Mutating a nanobody against a Microvirga DUF2141 protein

The target is a DUF2141 domain-containing protein from Microvirga.

Target sequence: MFTVALFLYSDFGASATTLHVDAFGIQIGAGTVFAGLCVGGLDERSCQFGQTSPGRMAAIRFTFPELLPGTYAIAIFQDLNGNGRLDRTPLGLPLEPYGFSNDAGRLRRPTFAGASIQVGDQDLRIAVRLTVIPQAR

Starting nanobody, numbered sequentially along the chain: QVQLQESGGGLVQAGGSLRLSCAVSGIDSSAFVTYWYRQAPGKQRELVAIIWGDGDTDYADSAKGRFTISRDNTKNTVYLQMDNLKPEDTAVYYCNARNVDSDYWGQGTQVTVSS

Here is the predicted structure of the unmutated complex.
Amino acid sequence: MFTVALFLYSDFGASATTLHVDAFGIQIGAGTVFAGLCVGGLDERSCQFGQTSPGRMAAIRFTFPELLPGTYAIAIFQDLNGNGRLDRTPLGLPLEPYGFSNDAGRLRRPTFAGASIQVGDQDLRIAVRLTVIPQAR
Amino acid sequence: QVQLQESGGGLVQAGGSLRLSCAVSGIDSSAFVTYWYRQAPGKQRELVAIIWGDGDTDYADSAKGRFTISRDNTKNTVYLQMDNLKPEDTAVYYCNARNVDSDYWGQGTQVTVSS
Repeated sequence: MFTVALFLYSDFGASATTLHVDAFGIQIGAGTVFAGLCVGGLDERSCQFGQTSPGRMAAIRFTFPELLPGTYAIAIFQDLNGNGRLDRTPLGLPLEPYGFSNDAGRLRRPTFAGASIQVGDQDLRIAVRLTVIPQAR
Repeated sequence: QVQLQESGGGLVQAGGSLRLSCAVSGIDSSAFVTYWYRQAPGKQRELVAIIWGDGDTDYADSAKGRFTISRDNTKNTVYLQMDNLKPEDTAVYYCNARNVDSDYWGQGTQVTVSS
């Protein structure tokens, strides 16, 4: 099956890596938490939100298995209104609790480059803390 | 302890200019993202401008080219320069400062643009 010869002929034989993501800042019971893997951008087209949790704990662990080596970002949001999407202002800023890898968007404009993590052949663990853009009362 | 205080509002003729100030005390404004919002009577509040902790800025389409947000770190104050004002800019303007754990609001300053 997986011989030395296969290793010589297959760049697909590179190790697959698991990315572990600890999400903090969850509003307990307020809605489903979505965690997405992003490539090349942070817009909706660039991210696949394939991991979910009902949001019943203040901290949630997500796992992204079988990643090939490359540059990724993590986006997480909590869907407070139940529409399954990350609602945004006209300026493109999230209206619901959100977070990105490397704390992108906390003090600096969120960009893919700022949120990027390098996945190699070693499993990784990162933390993402959710925040909410201010709403006037 | 932490306080944001807006000033600089008032009555101005269309085409005129105003500079709003958001004086920040109790925190370093560069450690926060600062926002200007406005709310006209009977309308939802809208975001007008952002100054990020590193000094980058973003603007709503209604503000681009006319409004400039800036920060003076020596005075710990964030400004909104509003040029070529229009009657539709009439609103209460609020500043807001935010980081990971904290969300602070000013009480607002009225801007009225007469035609």

All structures and binding changes here are computational predictions, not experimental observations.

1. In the starting nanobody, V33 in CDR1 rests on target L107, and the backbone of T57 in CDR2 hydrogen-bonds to target R109. R98 in CDR3 lies along target T131 to P134, hydrogen-bonding to T131 and the V132 backbone. Do V33E, T57D and R98V give the target a stronger partner? Prediction: No, a weaker one, so the starting design stays. The variant cannot be placed reliably. Losing the arginine's reach may hurt, but the mutations are not tested separately.

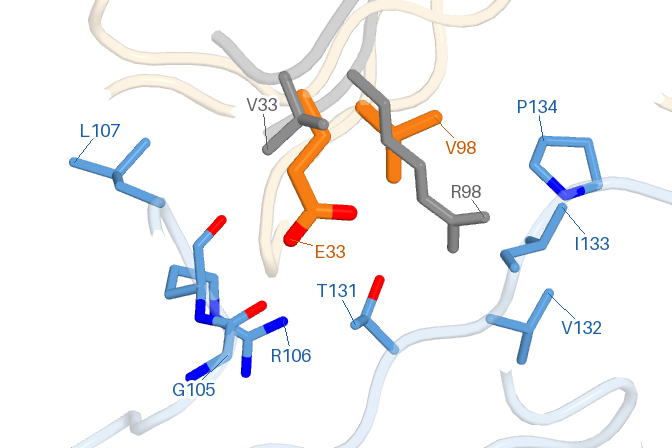
R98V and V33E near target G105 to L107 and T131 to P134, with old side chains gray, new ones orange and target residues blue. The close-ups each come from a single predicted structure, whose polar contacts are dashed; some don't hold up in repeat predictions, and the text doesn't count them.

2. The binder's Y35, in CDR1, sits against target P134. Is there any binding benefit from Y35I? Prediction: None. It is a liability and is dropped. No dependable pose emerges. Aromatic rings stack well on proline, and the starting arrangement may rely on that support.

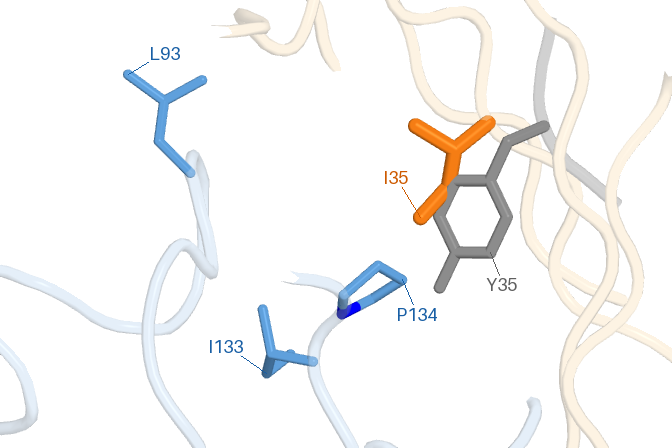
Y35I near target L93, I133 and P134.

3. Binder D56 and D58, in CDR2, both form salt bridges with target R109, while binder V33 meets target L107. What's the verdict on V33L, D56G and D58N? Prediction: Unfavorable, with weaker binding than the starting design. The new contacts are uncertain. Removing both negative charges beside an arginine is a plausible cost, though the larger leucine could also matter.

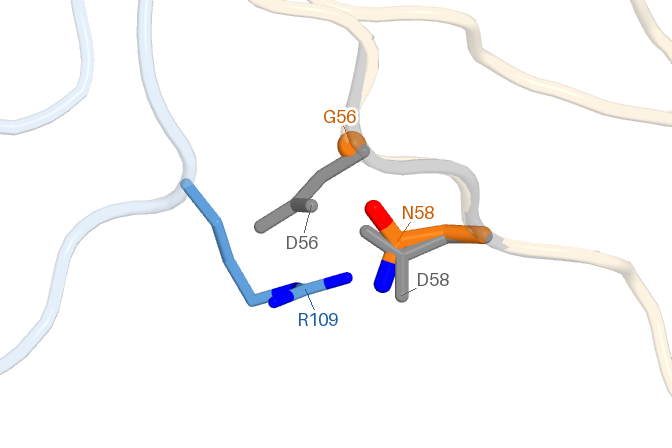
D58N and D56G beside target R109, with the variant laid onto the earlier design's pose.

4. The binder's W52, in CDR2, spreads across target L93, G105 and R108 to P110. Binder V33 and D58 meet target L107 and R109, respectively. Would V33A, W52F and D58Q make a stronger partner? Prediction: No, a weaker one, and the set is discarded. There is no trustworthy pose to inspect, but smaller side chains and a lost charge could each loosen the fit.

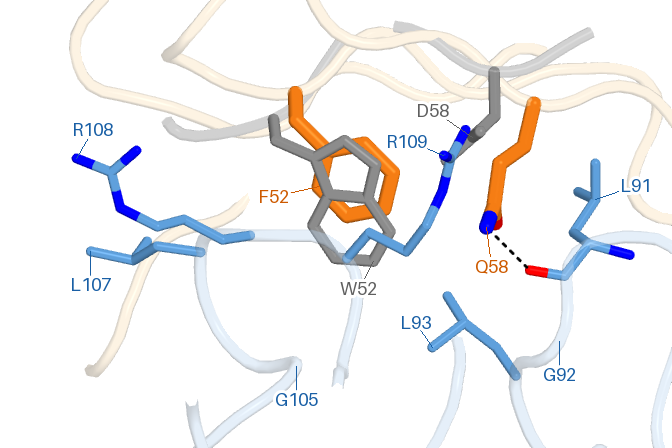
W52F and D58Q among target L91, L93, G105 and L107 to R109.

5. In the binder's CDR3, N96, R98 and D103 all touch target P134, and R98 also hydrogen-bonds just upstream. Does binding gain anything from N96F, R98Y and D103F? Prediction: No, it suffers, and the starting design remains the best design so far. The pose is unresolved. So many new rings may crowd a site that previously accepted polar groups.

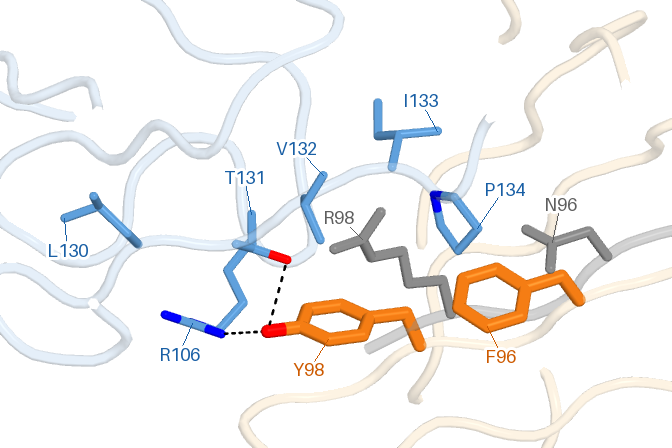
R98Y and N96F near target R106 and L130 to P134.

6. Binder N99, in CDR3, has no lasting contact with the target. How does N99D fare? Prediction: Favorably, with stronger binding, so it is carried forward. The aspartate only grazes target L107, while binder Y37 gains packing against target P134. A negative charge may suit the target's arginine-rich R106 to R109 loop, but no new salt bridge appears to explain the gain.

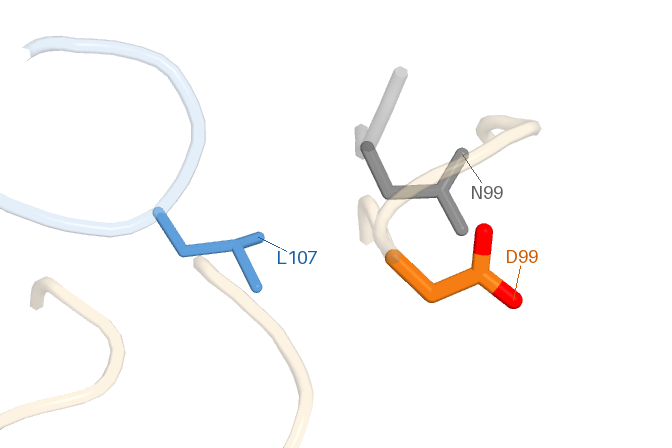
N99D beside target L107.

7. Binder D58 still pairs with target R109. Does D58L alone make a stronger partner than the best design so far? Prediction: No, a far weaker one, and it is rejected. The variant finds no convincing pose. Leucine cannot form the salt bridge, which may be an important anchor for this version of the interface.

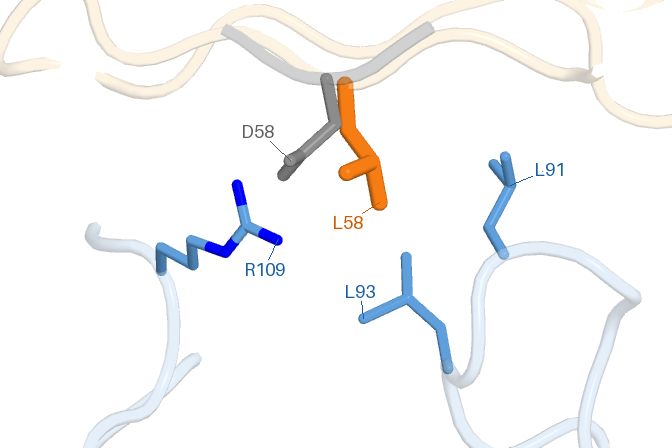
D58L near target L91, L93 and R109.

8. Target L107 is brushed by binder A31 in CDR1, pressed by binder V33, and hydrogen-bonded backbone to backbone with binder G53 in CDR2. Any benefit from A31D, V33S and G53A? Prediction: Yes, a binding benefit, and all three join N99D.

Binder S33 hydrogen-bonds to the target's R106 backbone and still touches L107. Binder A53 keeps the backbone bond and adds packing on that leucine, while D31 remains peripheral. Elsewhere, the binder's D99 backbone bonds to target R106, and binder Y35 and Y37 release target P134. A closer fit around target R106 and L107 may explain the gain, though no single mutation can claim it.

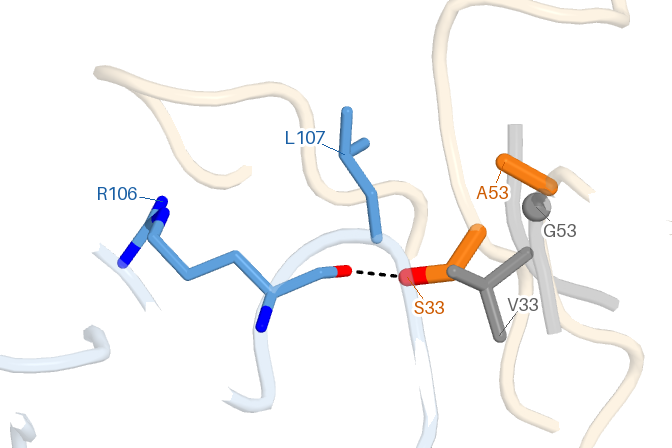
V33S and G53A beside target R106 and L107.

9. Binder D103 now forms a salt bridge with target R106, lies against target T131 and V132, and hydrogen-bonds to the latter's backbone. What's the verdict on D103T? Prediction: Very unfavorable, with much weaker binding, so the aspartate stays. Threonine merely skims target P134, and binder S33 loses its hold on target R106 and L107. The aspartate probably ties these parts of the site together through its charge and hydrogen bonding.

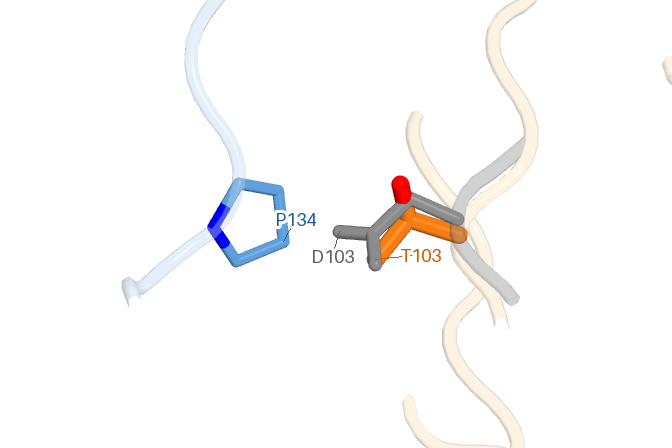
D103T near target P134, with the old binder laid onto the new pose.

10. Binder D58 touches target L91 and pairs with target R109. In CDR3, binder V100 rests on target L107 and bonds through its backbone to target R106. Do D58L and V100L offer a stronger partner? Prediction: No, a weaker one, and neither is kept. Binder L58 meets target L91 and L93, and binder L100 adds a backbone bond to target R129. These gains apparently fail to repay the lost salt bridge and reduced packing by binder S33 and W52.

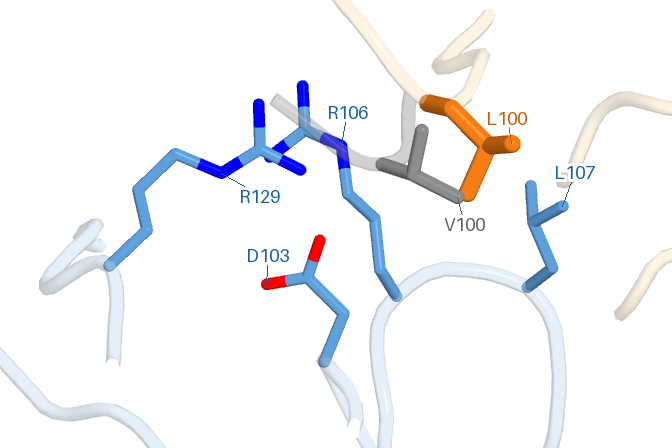
V100L among target D103, R106, L107 and R129.

11. Binder S102, in CDR3, hydrogen-bonds through its backbone to target R106, while binder D58 meets target L91 and R109. Is anything gained from D58I and S102G? Prediction: No real benefit or harm to binding, so the best design so far stands. Binder I58 nestles against target L91 and R109, and binder G102 hardly reaches target R106. The salt bridge is dispensable in this combination, perhaps because isoleucine's packing compensates.

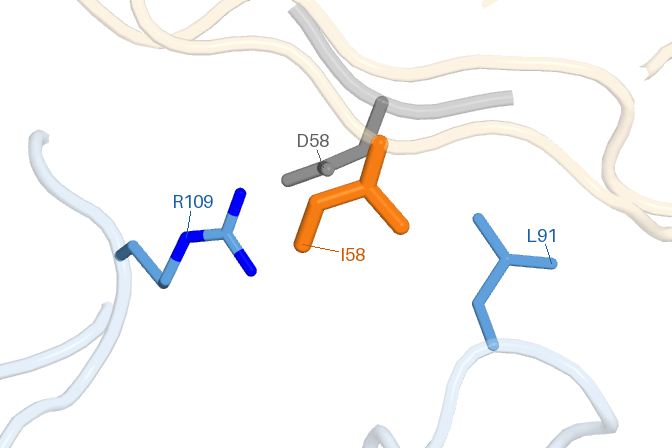
D58I beside target L91 and R109.

12. Binder S33 holds target R106 and L107, binder I50 in CDR2 touches target L93, and binder S102 bonds to target R106. Where do S33T, I50V and S102G leave binding? Prediction: Much weaker, and the set is dropped. The nanobody shifts, and none of the new residues keeps a consistent contact. Even modest substitutions may, together, remove too many supports.

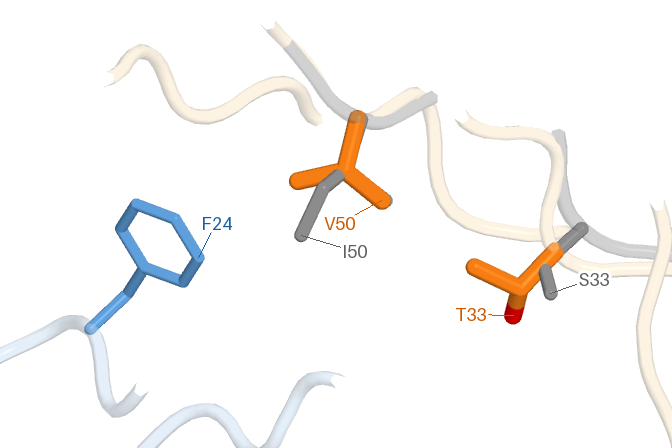
S33T and I50V with target F24, the old binder laid onto the new pose.

13. In the binder's CDR1, F32 grazes target L107, while S33 leans on that leucine and bonds to target R106. In its CDR3, the D101 backbone bonds to target R129. Could F32Y, S33Q and D101N make a stronger partner? Prediction: No, a weaker one, so none is retained. Binder Y32 stays marginal, Q33 keeps the hydrogen bond but loses the packing, and N101 disengages. Glutamine may fit less snugly than serine, though the CDR3 loss could matter as much.

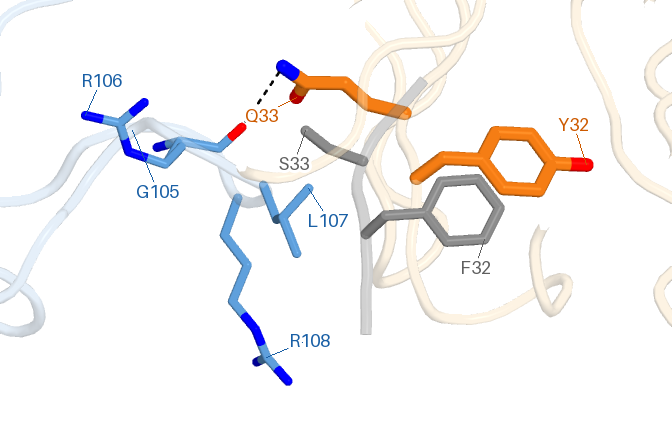
S33Q and F32Y near target G105 to R108.

14. Binder Y59, in CDR2, makes only glancing contact with target L91. Any binding benefit from Y59T? Prediction: No benefit, no harm, and the tyrosine stays. Threonine touches the same leucine just as lightly, suggesting that the ring contributes little here.

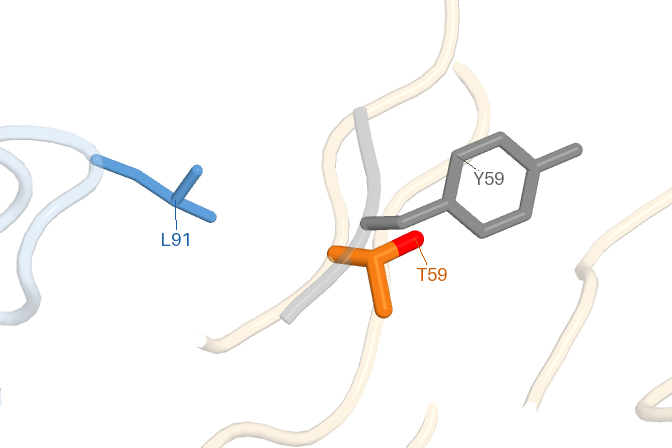
Y59T beside target L91.

15. Binder Y35 now hydrogen-bonds to the backbone of target G105, and binder A53 both bonds to and rests against target L107. What's the verdict on Y35N and A53V? Prediction: Favorable, with stronger binding, and both are carried forward.

Binder V53 preserves alanine's contacts and also reaches target R108, while binder N35 has no stable partner. Binder R45 gains packing on target P134, and binder R98 settles against target R106 despite their like charges. Valine's extra nonpolar surface is a plausible contributor, but its effect cannot be separated from removing the tyrosine.

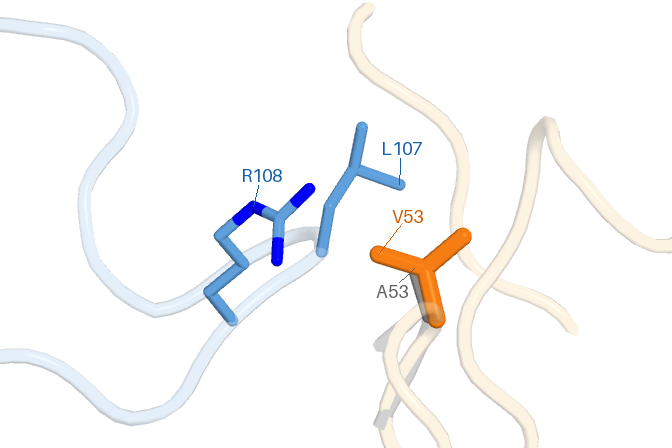
A53V beside target L107 and R108.

16. Binder R98 lies against target R106 and T131. The backbones of binder D99 and V100 bond to target R106, and V100 also touches target L107. Do R98K, D99L and V100P give the target a stronger partner? Prediction: No, a weaker one, and they are set aside. Binder K98 loses target T131, binder L99 keeps its backbone bond, and binder P100 bonds to target R129 instead of R106. Binder D103 also leaves target T131 and V132, so the mutations may distort CDR3 as a whole.

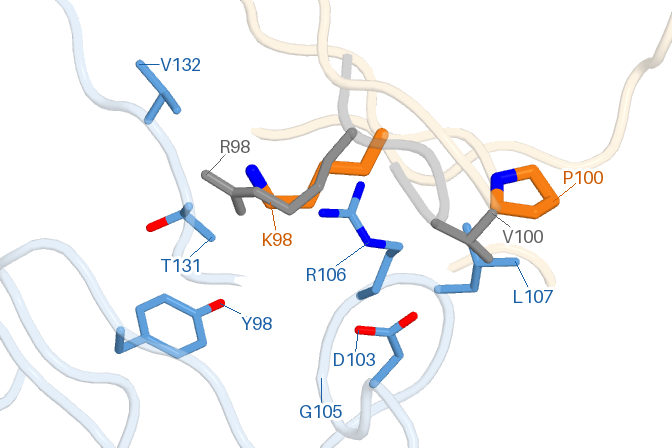
R98K and V100P near target Y98, D103, G105 to L107, T131 and V132.

17. Binder S33 bonds to the target's R106 backbone and touches L107, while binder D103 links target R106, T131 and V132. Does binding benefit from S33F and D103A? Prediction: No, they are a severe liability and are rejected. Binder F33 lies against target R106 and L107 without the hydrogen bond, A103 loses contact, and binder Y37 and R45 let go of target I133 and P134. Round 9 suggests that losing the aspartate accounts for much of the damage.

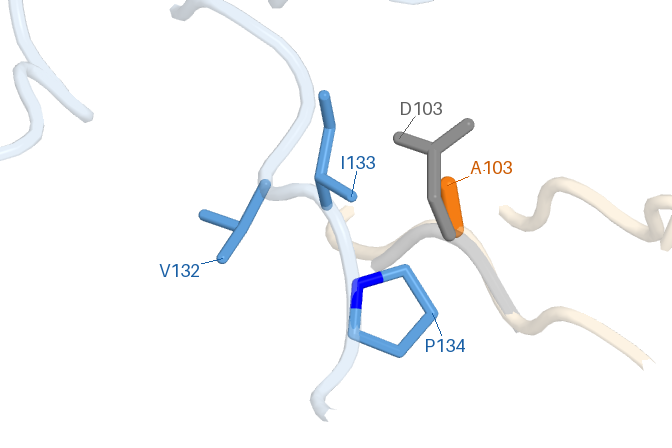
D103A near target V132 to P134, with the old binder laid onto the new pose.

18. Binder W52 covers target L93, G105 and L107 to P110, while binder T57 only brushes target R109. What's the verdict on W52Q and T57Y? Prediction: Strongly unfavorable, with far weaker binding, so neither is adopted. No reliable pose is found. Glutamine probably cannot replace tryptophan's broad, flat surface, although the added tyrosine may share the blame.

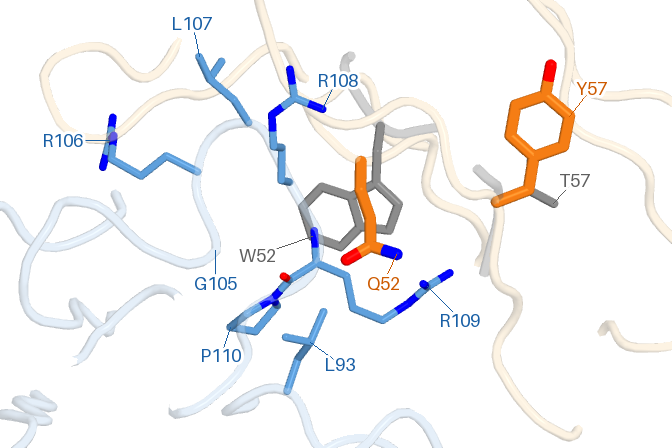
W52Q and T57Y near target L93 and G105 to P110, with the variant laid onto the earlier design's pose.

The best design overall carries A31D, V33S, Y35N, G53V and N99D, from rounds 6, 8 and 15. It is predicted to bind far better than the start, and its interface is modelled with confidence.

Final sequence: QVQLQESGGGLVQAGGSLRLSCAVSGIDSSDFSTNWYRQAPGKQRELVAIIWVDGDTDYADSAKGRFTISRDNTKNTVYLQMDNLKPEDTAVYYCNARDVDSDYWGQGTQVTVSS

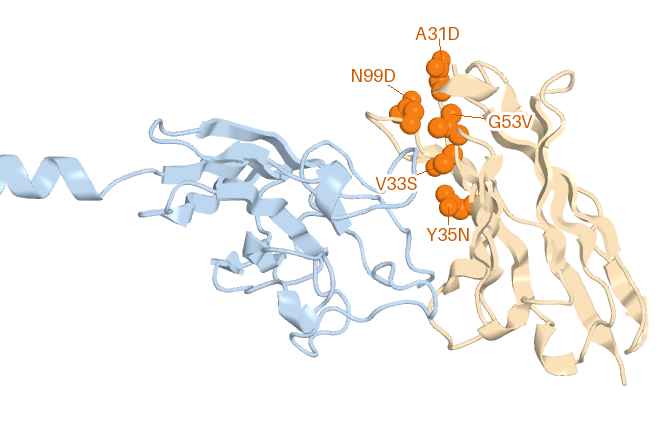
The final complex, with the target pale blue, the binder pale orange and side chains that differ from the start as orange spheres.

The predictions favor a binder that wraps the target's G105 to P110 loop while holding its T131 to P134 stretch. On the binder, that means a broad aromatic tryptophan at 52 and an aspartate at 103, which pairs with target R106 and bonds to the V132 backbone. Around target L107, the favored combination has a small hydrogen-bonding serine at binder position 33 and a compact nonpolar valine at 53. The evidence for 33, 52 and 53 comes only from grouped mutations.

Acidic binder residues generally suit this arginine-rich surface in the models. Aspartate at 99 helps on its own, and D56 and D58 pair with target R109, although isoleucine at 58 is tolerated alongside S102G. The CDR3 backbone bonds to target R106 and R129. In the binder's framework, Y37, R45 and W105 hold the target's V132 to P134 segment, and L47 covers target T89 and L91.

The predictions argue against replacing binder D103 or putting leucine at 58. They also disfavor combinations that shrink W52, enlarge residue 33, or replace R98 while making CDR3 more hydrophobic.